# Designing a minibinder for the lectin domain of human polypeptide N-acetylgalactosaminyltransferase 9

Target, the ricin B-type lectin domain: TYGEVRNSKASAYCLDQGAEDGDRAILYPCHGMSSQLVRYSADGLLQLGPLGSTAFLPDSKCLVDDGTGRMPTLKKCEDVARPTQRLWDFTQSGPIVSRATGRCLEVEMSKDANFGLRLVVQRCSGQKWMIRNWIKH

Starting binder, 74 residues: PSDDFLRRLLRARLAPGVSDAEADEFARFFLGAYADFRRNRPGEFALTEDPRSPNFLRFFATQWDNFRDIKAQQ

Co-folded model of the target and the binder:
């Protein structure tokens, strides 16, 4: 499954790989380019592809809940302490749940965050996510 | 491309059923978003410089979705 990952509370904003330095996922206005192209794999990975490509190469990054912070990180998929830290349960119009902690990927409204929106992993509050605008290969 | 050129292009690409008023509202939304995109993501913006390119068409479609979502949630 490929496409833009949007939250119902902020549906014009997409899960985004952020700056090229690459260790923080963010929310950014949706634009249809590869920094917002996300794959949810059959195994449960949420992968962000390299800039300018729909191919998921070895340098693709995985969304990670390491259990210690409130914000998810991006790492090479093999660079996690435990495999569950990079695994997520997701169905369309449902929550994205960390297999490592049982917490949910969610949007927090915060004046200090870019666009007033912070991406967090926290106690599930019922937020829902969708993959939209499938990119054709 | 000038703002006037883009406004005409956007109108031509919108579905026939979209009113002139909504098309104008969308054009203002689009031009603001495109300027922000150029400022914040110049590498990805460069991929959209040709309005006939698949990259521009994806950006356009995404902004229409964004515009409609924002209006529906107001």

The site is mostly loops. The target's Y28, C30, H31 and M33 offer packing surfaces, its R6 and R132 carry positive charge, and its D16 carries negative charge. The binder meets them with helices 2, 3 and 4 and a loop.

Every structure and binding effect described here is predicted by computation, not measured. Each variant is built from and compared with the reference, the best design so far. Mutations are always in the binder, and target residues are marked as such.

## N55M + R58Y + D69L

Problem: In helix 4, N55 lies against target M33, R58 hydrogen-bonds to the target G32 backbone, and D69 forms salt bridges with target R6 and R132. What do less polar replacements do?

Solution: The modelled interface holds about level, and the reference stays. The binder shifts, and Y58 spreads across a patch including target M33, L37 and I135. Lost salt bridges, from D69 and between R41 and target D16, may offset that packing.

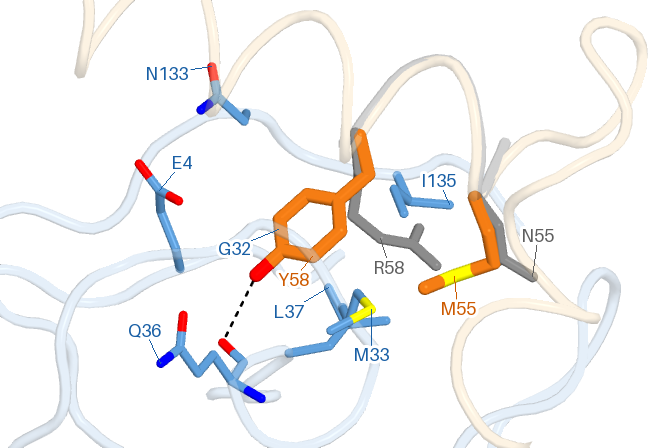
R58Y and N55M near target M33, L37 and I135, with the old binder overlaid on the new pose, old side chains gray, new ones orange and target residues blue. Here and below, any dashes link polar atoms that lie close in one sampled model; the discussion ignores those that don't recur across predictions.

## F37H + E44V + T62L

Problem: F37 in helix 2 covers target H31 and M33. E44 in helix 3 hydrogen-bonds to target S35, and T62 in helix 4 to target E4. How does changing all three play out?

Solution: The modelled interface deteriorates sharply, with no reliable binding position. Weaker hydrophobic packing at 37, lost hydrogen bonds or crowding at 62 could each contribute.

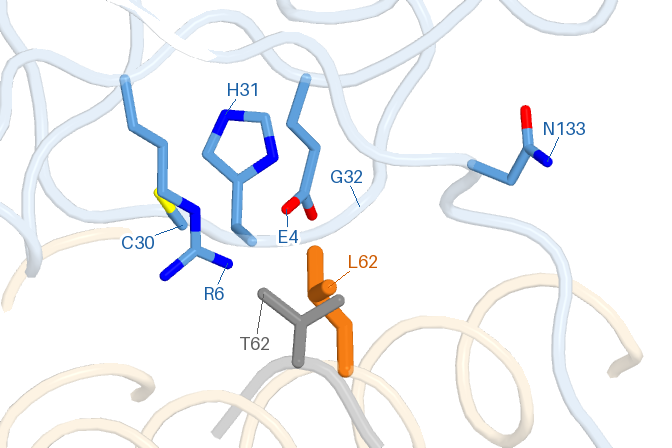
T62L with target E4, C30 and H31.

## N55F + Q63E + D69L

Problem: Along helix 4, N55 touches target M33, Q63 hydrogen-bonds to the target C30 backbone, and D69 pairs with target R6 and R132. What follows from these mutations?

Solution: A large deterioration follows, leaving the modelled interface undefined. Glutamate lacks glutamine's hydrogen-bond donor and leucine cannot form salt bridges, so either loss may matter.

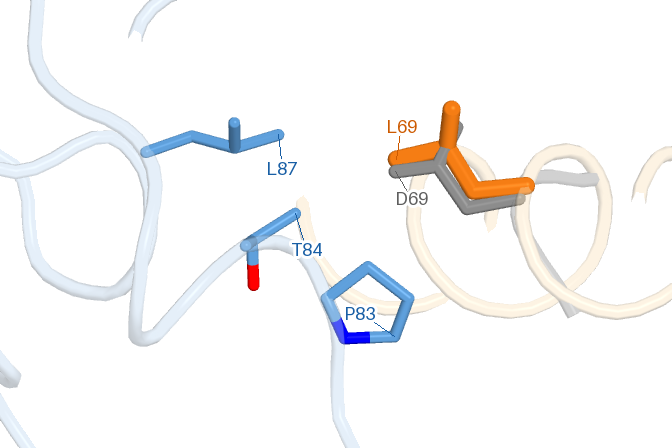
D69L with target P83, T84 and L87, the old binder overlaid on the new pose.

## F37N + T48E + N55L

Problem: F37, N55 and helix 3's T48 all rest against target M33. How does this new mix of side chains fare?

Solution: The modelled interface deteriorates greatly, and the binder's placement becomes uncertain. An amide at 37 and a charge at 48 probably make poor surroundings for a greasy methionine.

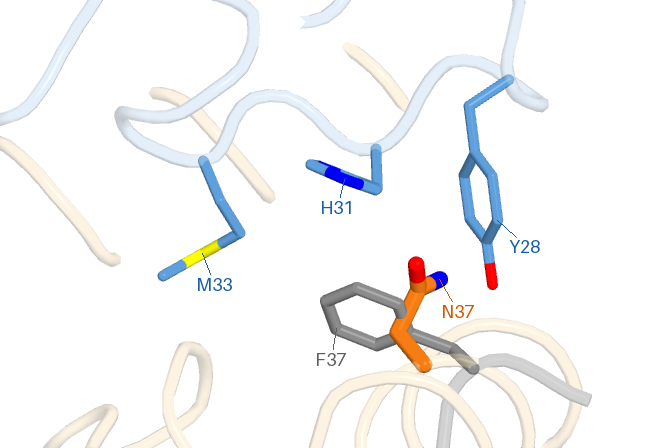
F37N with target Y28, H31 and M33.

## F37L + L47S + F59L

Problem: F37 and helix 4's F59 press on target H31, while L47 in helix 3 grazes target G52. What happens when all three shrink?

Solution: The modelled interface deteriorates, and no dependable arrangement emerges. Leucine keeps the hydrophobicity at 37 and 59, which hints that flat rings matter beside the histidine, although L47S may share the blame.

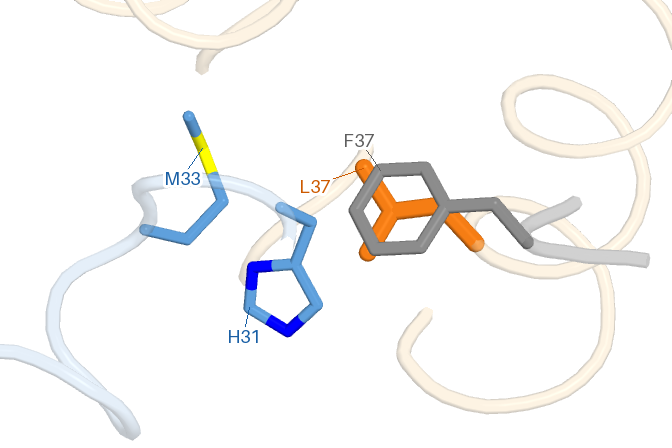
F37L with target H31 and M33.

## F59N + Q63F + N66I

Problem: F59 contacts target H31. Q63 and its helix 4 neighbour N66 hydrogen-bond to the target C30 backbone, and N66 also to target R6. What if polar and nonpolar roles are reversed?

Solution: Deterioration of the modelled interface is severe, with no settled placement. Neither F63 nor I66 has a side chain that can hydrogen-bond to the target backbone, one plausible cause.

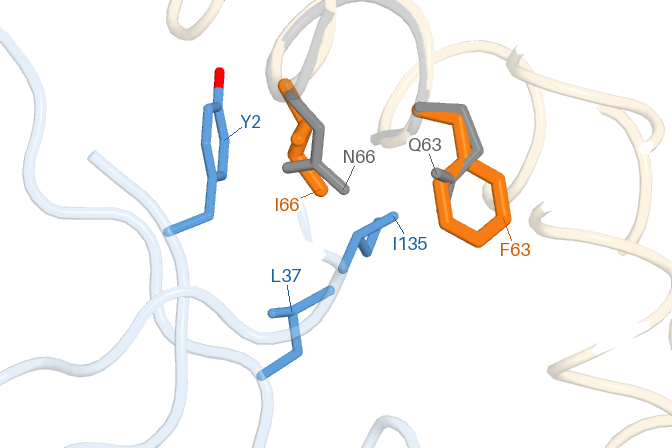
N66I and Q63F with target Y2, L37 and I135, the old binder overlaid on the new pose.

## R41V + T62I + D65L

Problem: Loop residue R41 forms a salt bridge with target D16 and contacts target Y28 and S35. In helix 4, T62 and D65 hydrogen-bond to target E4 and N133, respectively. How do hydrophobic substitutes compare?

Solution: They make the modelled interface deteriorate steeply, and docking becomes unreliable. Valine has neither arginine's reach nor its charge, making R41V a suspect, though it is not tested alone.

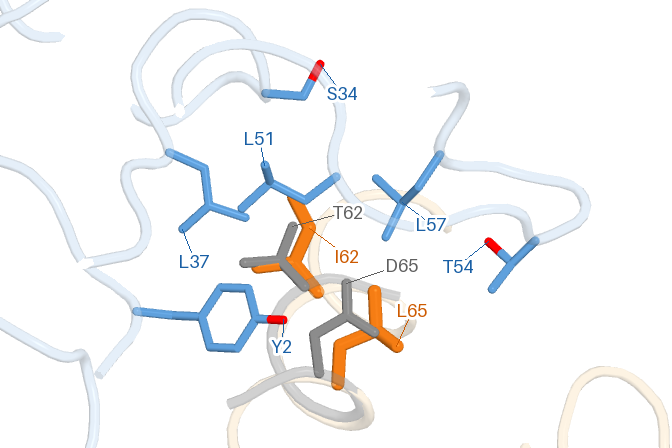
T62I and D65L with target S34, L37 and L51, the old binder overlaid on the new pose.

## R58L + Q73H

Problem: R58 hydrogen-bonds to the target G32 backbone, and Q73, near the end of helix 4, to target S8 and S11. What does replacing both do?

Solution: The modelled interface deteriorates heavily, leaving no trustworthy contacts to inspect. These long polar side chains may help align helix 4 with the target loops.

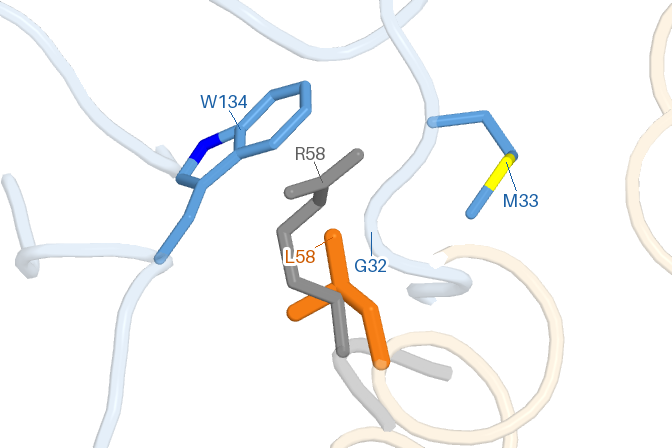
R58L with target G32, M33 and W134.

## T48Y + D65L

Problem: T48 sits against target M33, and D65 hydrogen-bonds to target N133. What comes of a ring at 48 and a leucine at 65?

Solution: The result is a major deterioration of the modelled interface, with the pose unresolved. Tyrosine may be too bulky, or the nearby target arginines may favor an acid at 65.

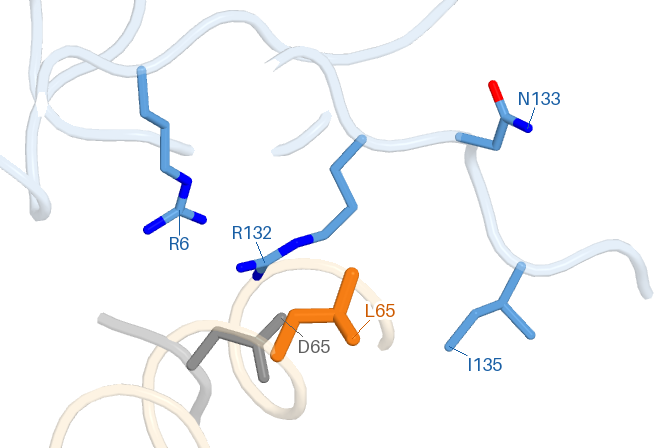
D65L with target R6, R132 and N133.

## G43A + T62V + D69M

Problem: G43 in helix 3 has no consistent target contact. T62 hydrogen-bonds to target E4 and touches target C30 and H31, while D69 pairs with target R6 and R132. How does this variant compare?

Solution: The modelled interface improves, and this variant becomes the reference. V62 keeps threonine's packing without its hydrogen bond, M69 lies along target R6 and S11, and D65 takes over the salt bridge to target R132. Valine may suit a snug nonpolar spot and alanine may steady the helix, but their contributions cannot be separated.

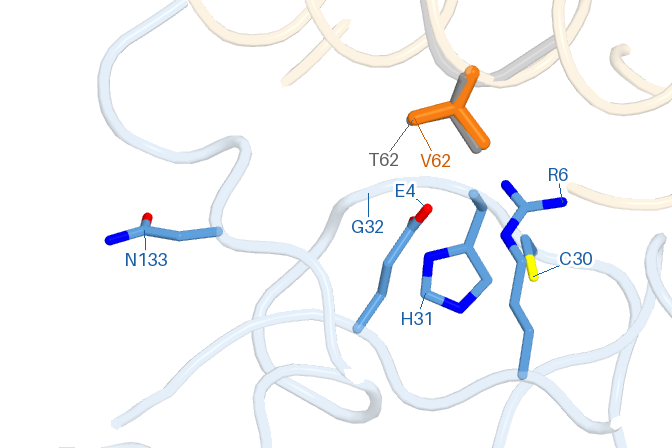
T62V with target E4, C30 and H31.

## D36Y + V62S + D65Y

Problem: D36 in helix 2 brushes target Y28, V62 rests on target C30 and H31, and D65 pairs with target R132. What do two tyrosines and a serine bring?

Solution: The modelled interface deteriorates by a wide margin. S62 hydrogen-bonds to target E4, R6 and H31, Y65 leans on target R6, M130 and R132, and Y36 makes only glancing contact. These gains apparently cannot repay losses that include the D65 salt bridge and N40's hydrogen bond to target Y28.

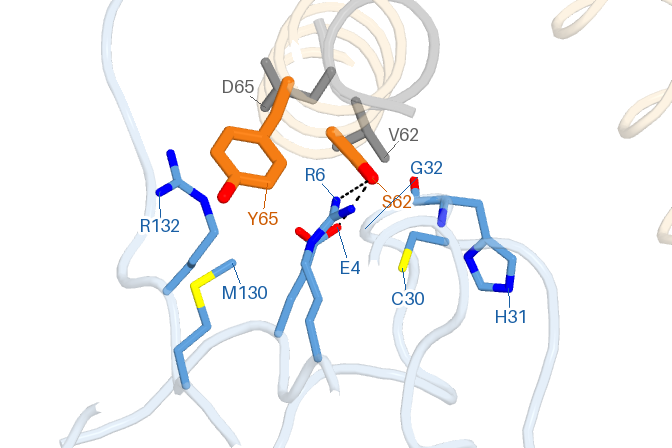
V62S and D65Y with target E4, R6, H31 and R132.

## D36V + D65Y + Q73S

Problem: D36 skims target Y28, D65 pairs with target R132, and Q73 hydrogen-bonds to target S8 and S11. How does Y65 fare with different partners?

Solution: Here the modelled interface deteriorates drastically, with no clear binding position. This variant and the previous one both remove the acids at 36 and 65, and the salt bridge makes D65 the likelier loss to matter.

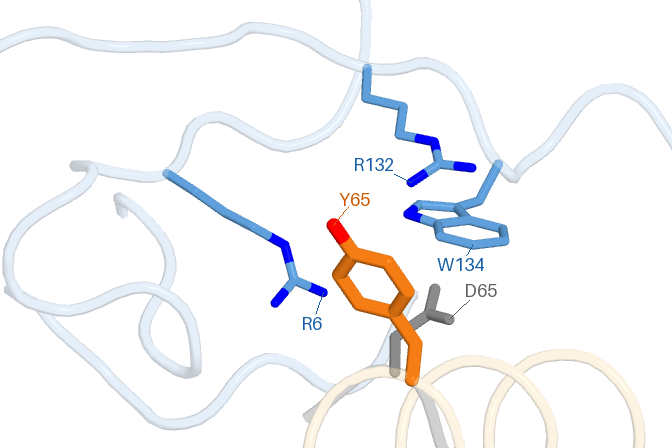
D65Y with target R6, R132 and W134.

## L31R + N55S + F59Y

Problem: L31 in helix 2 makes no lasting target contact, N55 touches target M33, and F59 meets target H31. What is the effect of this set?

Solution: It improves the modelled interface, and all three mutations carry forward. S55 and Y59 keep the same partners, and R31 stays off the target. L47 now reaches target M33 as F37 releases it. Keeping a ring at 59 probably preserves the fit, but the contacts do not clearly explain the gain.

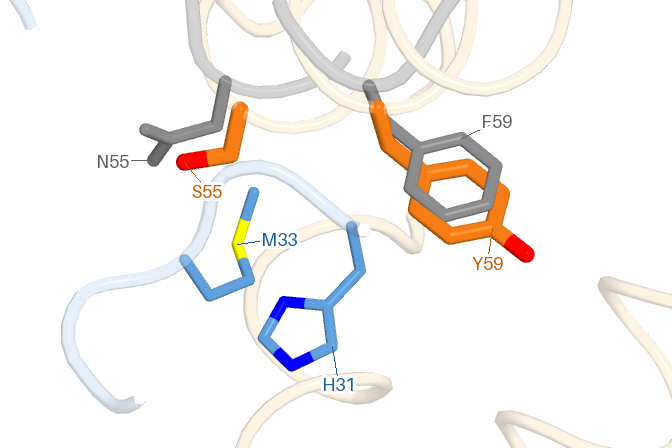
F59Y and N55S with target H31 and M33.

## D36Y + N66F + Q73S

Problem: D36 lightly touches target Y28, N66 hydrogen-bonds to target R6 and the target C30 backbone, and Q73 to target S11. Where do these mutations lead?

Solution: The modelled interface deteriorates strongly, and the binder cannot be placed with confidence. Phenylalanine at 66 probably puts bulk where a small amide satisfies polar partners.

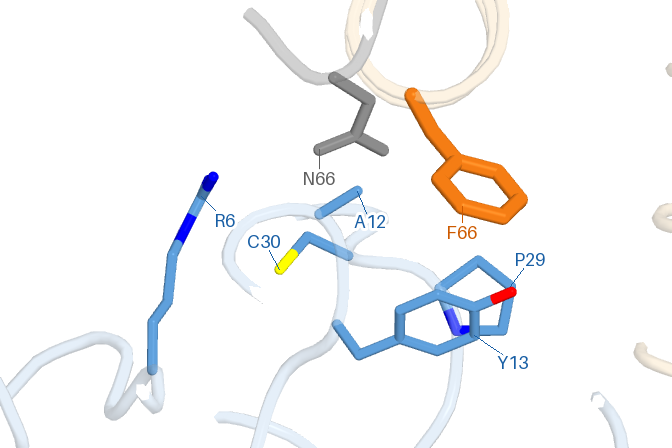
N66F with target R6, A12 and C30.

## N40I + Y59Q + M69V

Problem: N40 in helix 2 lies against target Y28, Y59 against target H31, and M69 against target R6 and S11. What does reshaping these contacts do?

Solution: It brings a large deterioration in the modelled interface and an uncertain pose. Losing the ring at 59 is a plausible cause, and the beta-branched isoleucine and valine may also unsettle their helices.

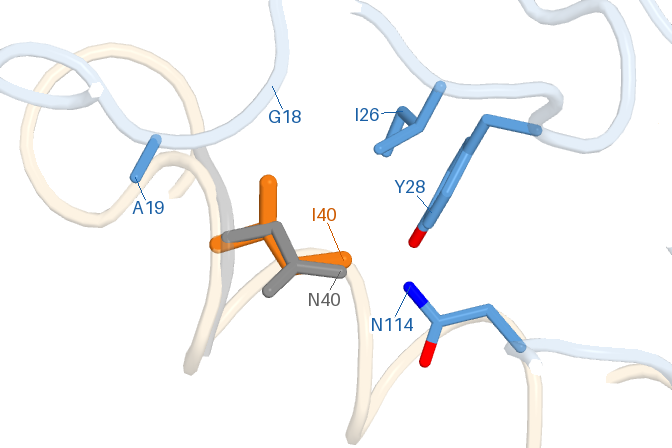
N40I with target A19, I26 and Y28, the old binder overlaid on the new pose.

## Q63L + N66P + M69W

Problem: Q63 and N66 hydrogen-bond to the target C30 backbone, and M69 contacts target R6 and S11. How does this version of helix 4 perform?

Solution: The modelled interface deteriorates severely, with no convincing docking. The side chains that bond to that backbone are gone, and proline likely distorts the helix.

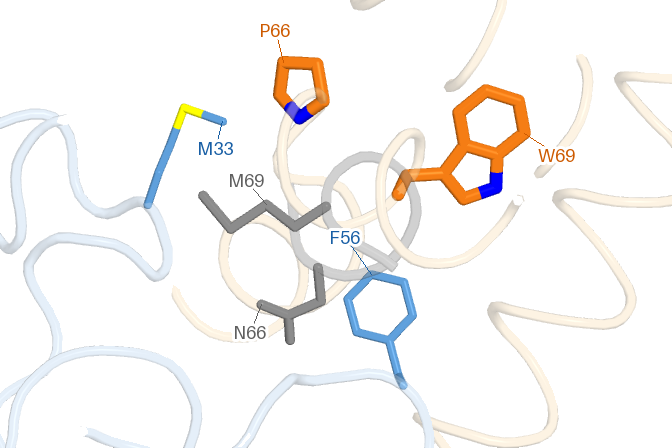
N66P and M69W with target M33 and F56, the old binder overlaid on the new pose.

## R41Y + Q73F

Problem: R41 engages target D16, Y28 and S35, while Q73 hydrogen-bonds to target S11. What happens with rings at both positions?

Solution: With this pair the modelled interface deteriorates greatly and loses its defined pose. Tyrosine, like valine earlier, cannot form a salt bridge with target D16, which suggests that the charge at 41 matters. Q73F may add to the cost.

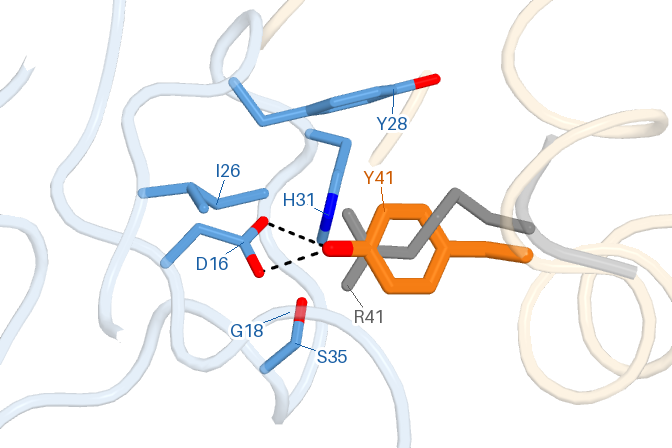
R41Y with target D16, Y28 and S35.

## E49R + I70E

Problem: E49 in helix 3 has no regular target partner, and I70 in helix 4 touches target A12. What do these changes in charge do?

Solution: The modelled interface improves, making this the new reference. E70 still touches target A12, R49 finds no steady partner, and R41 gains a hydrogen bond to the target G18 backbone. Neither new residue forms a salt bridge with the target, so the benefit may be indirect, perhaps through longer-range electrostatics.

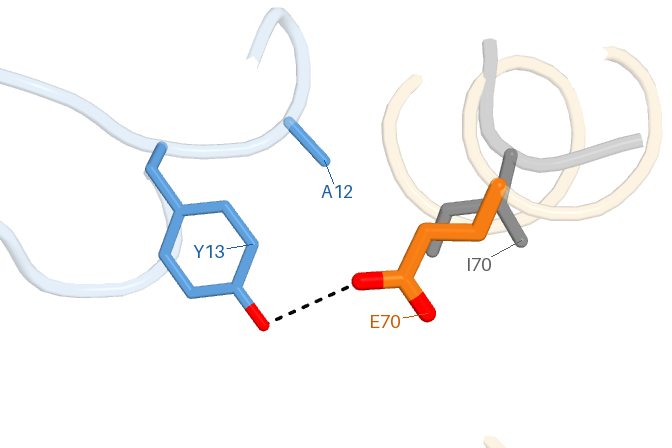
I70E with target A12 and Y13.

## R58T + Y59F

Problem: R58 rests on target G32, and Y59 on target H31. What results from shortening one and returning the other to phenylalanine?

Solution: The modelled interface deteriorates, so the reference stands. T58 contacts target G32 and M33, and F59 stays on target H31. Hydrogen bonds appear elsewhere, but R41 loses its bond to target G18, L47 leaves target M33, and D65 loses a salt bridge to target R6. Those losses may outweigh the gains.

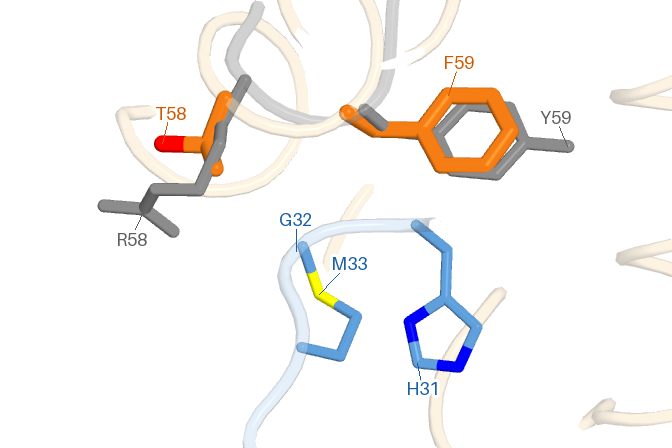
R58T and Y59F with target H31, G32 and M33.

## G43A + T62V + D69M + L31R + N55S + F59Y + E49R + I70E

The best design overall carries these eight mutations, and its modelled interface improves greatly on that of the starting binder.

Final binder: PSDDFLRRLLRARLAPGVSDAEADEFARFFRGAYADFRRNRPAEFALTRDPRSPSFLRYFAVQWDNFRMEKAQQ

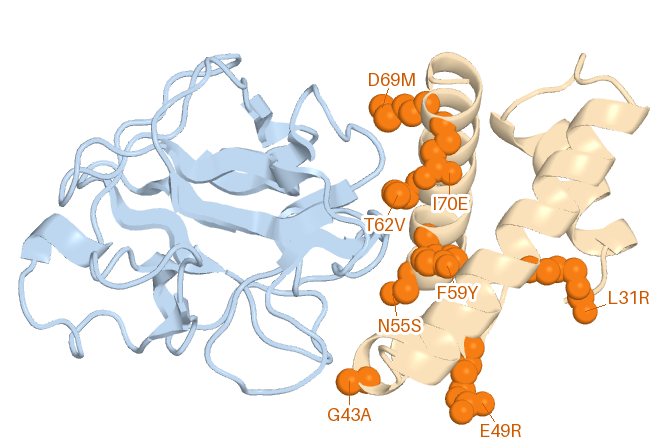
The final complex, with the target pale blue, the binder pale orange and side chains that differ from the start as orange spheres.

## What this target wants from a binder

Because the mutations come in groups, preferences at single positions are inferences.

The predictions favor a set of polar anchors. Arginine at 41 reaches target D16, G18, Y28 and S35. Amides at 63 and 66 hydrogen-bond to the target C30 backbone, and aspartate at 65 pairs with target R6 and R132. With that acid present, position 69 can be methionine.

For packing, they favor aromatic rings at 37 and 59 against target H31, with a compact valine at 62 beside them. Target M33 is surrounded by E44, L47 and the small T48 and S55. Toward the edges, the favored design keeps N40, R58 and Q73 and places glutamate at 70.

The predictions argue against replacing the polar anchors with hydrophobic residues, removing the rings, enlarging 48 or 62, or putting proline in helix 4. They favor modest changes around intact anchors, since added contacts can cost existing ones elsewhere.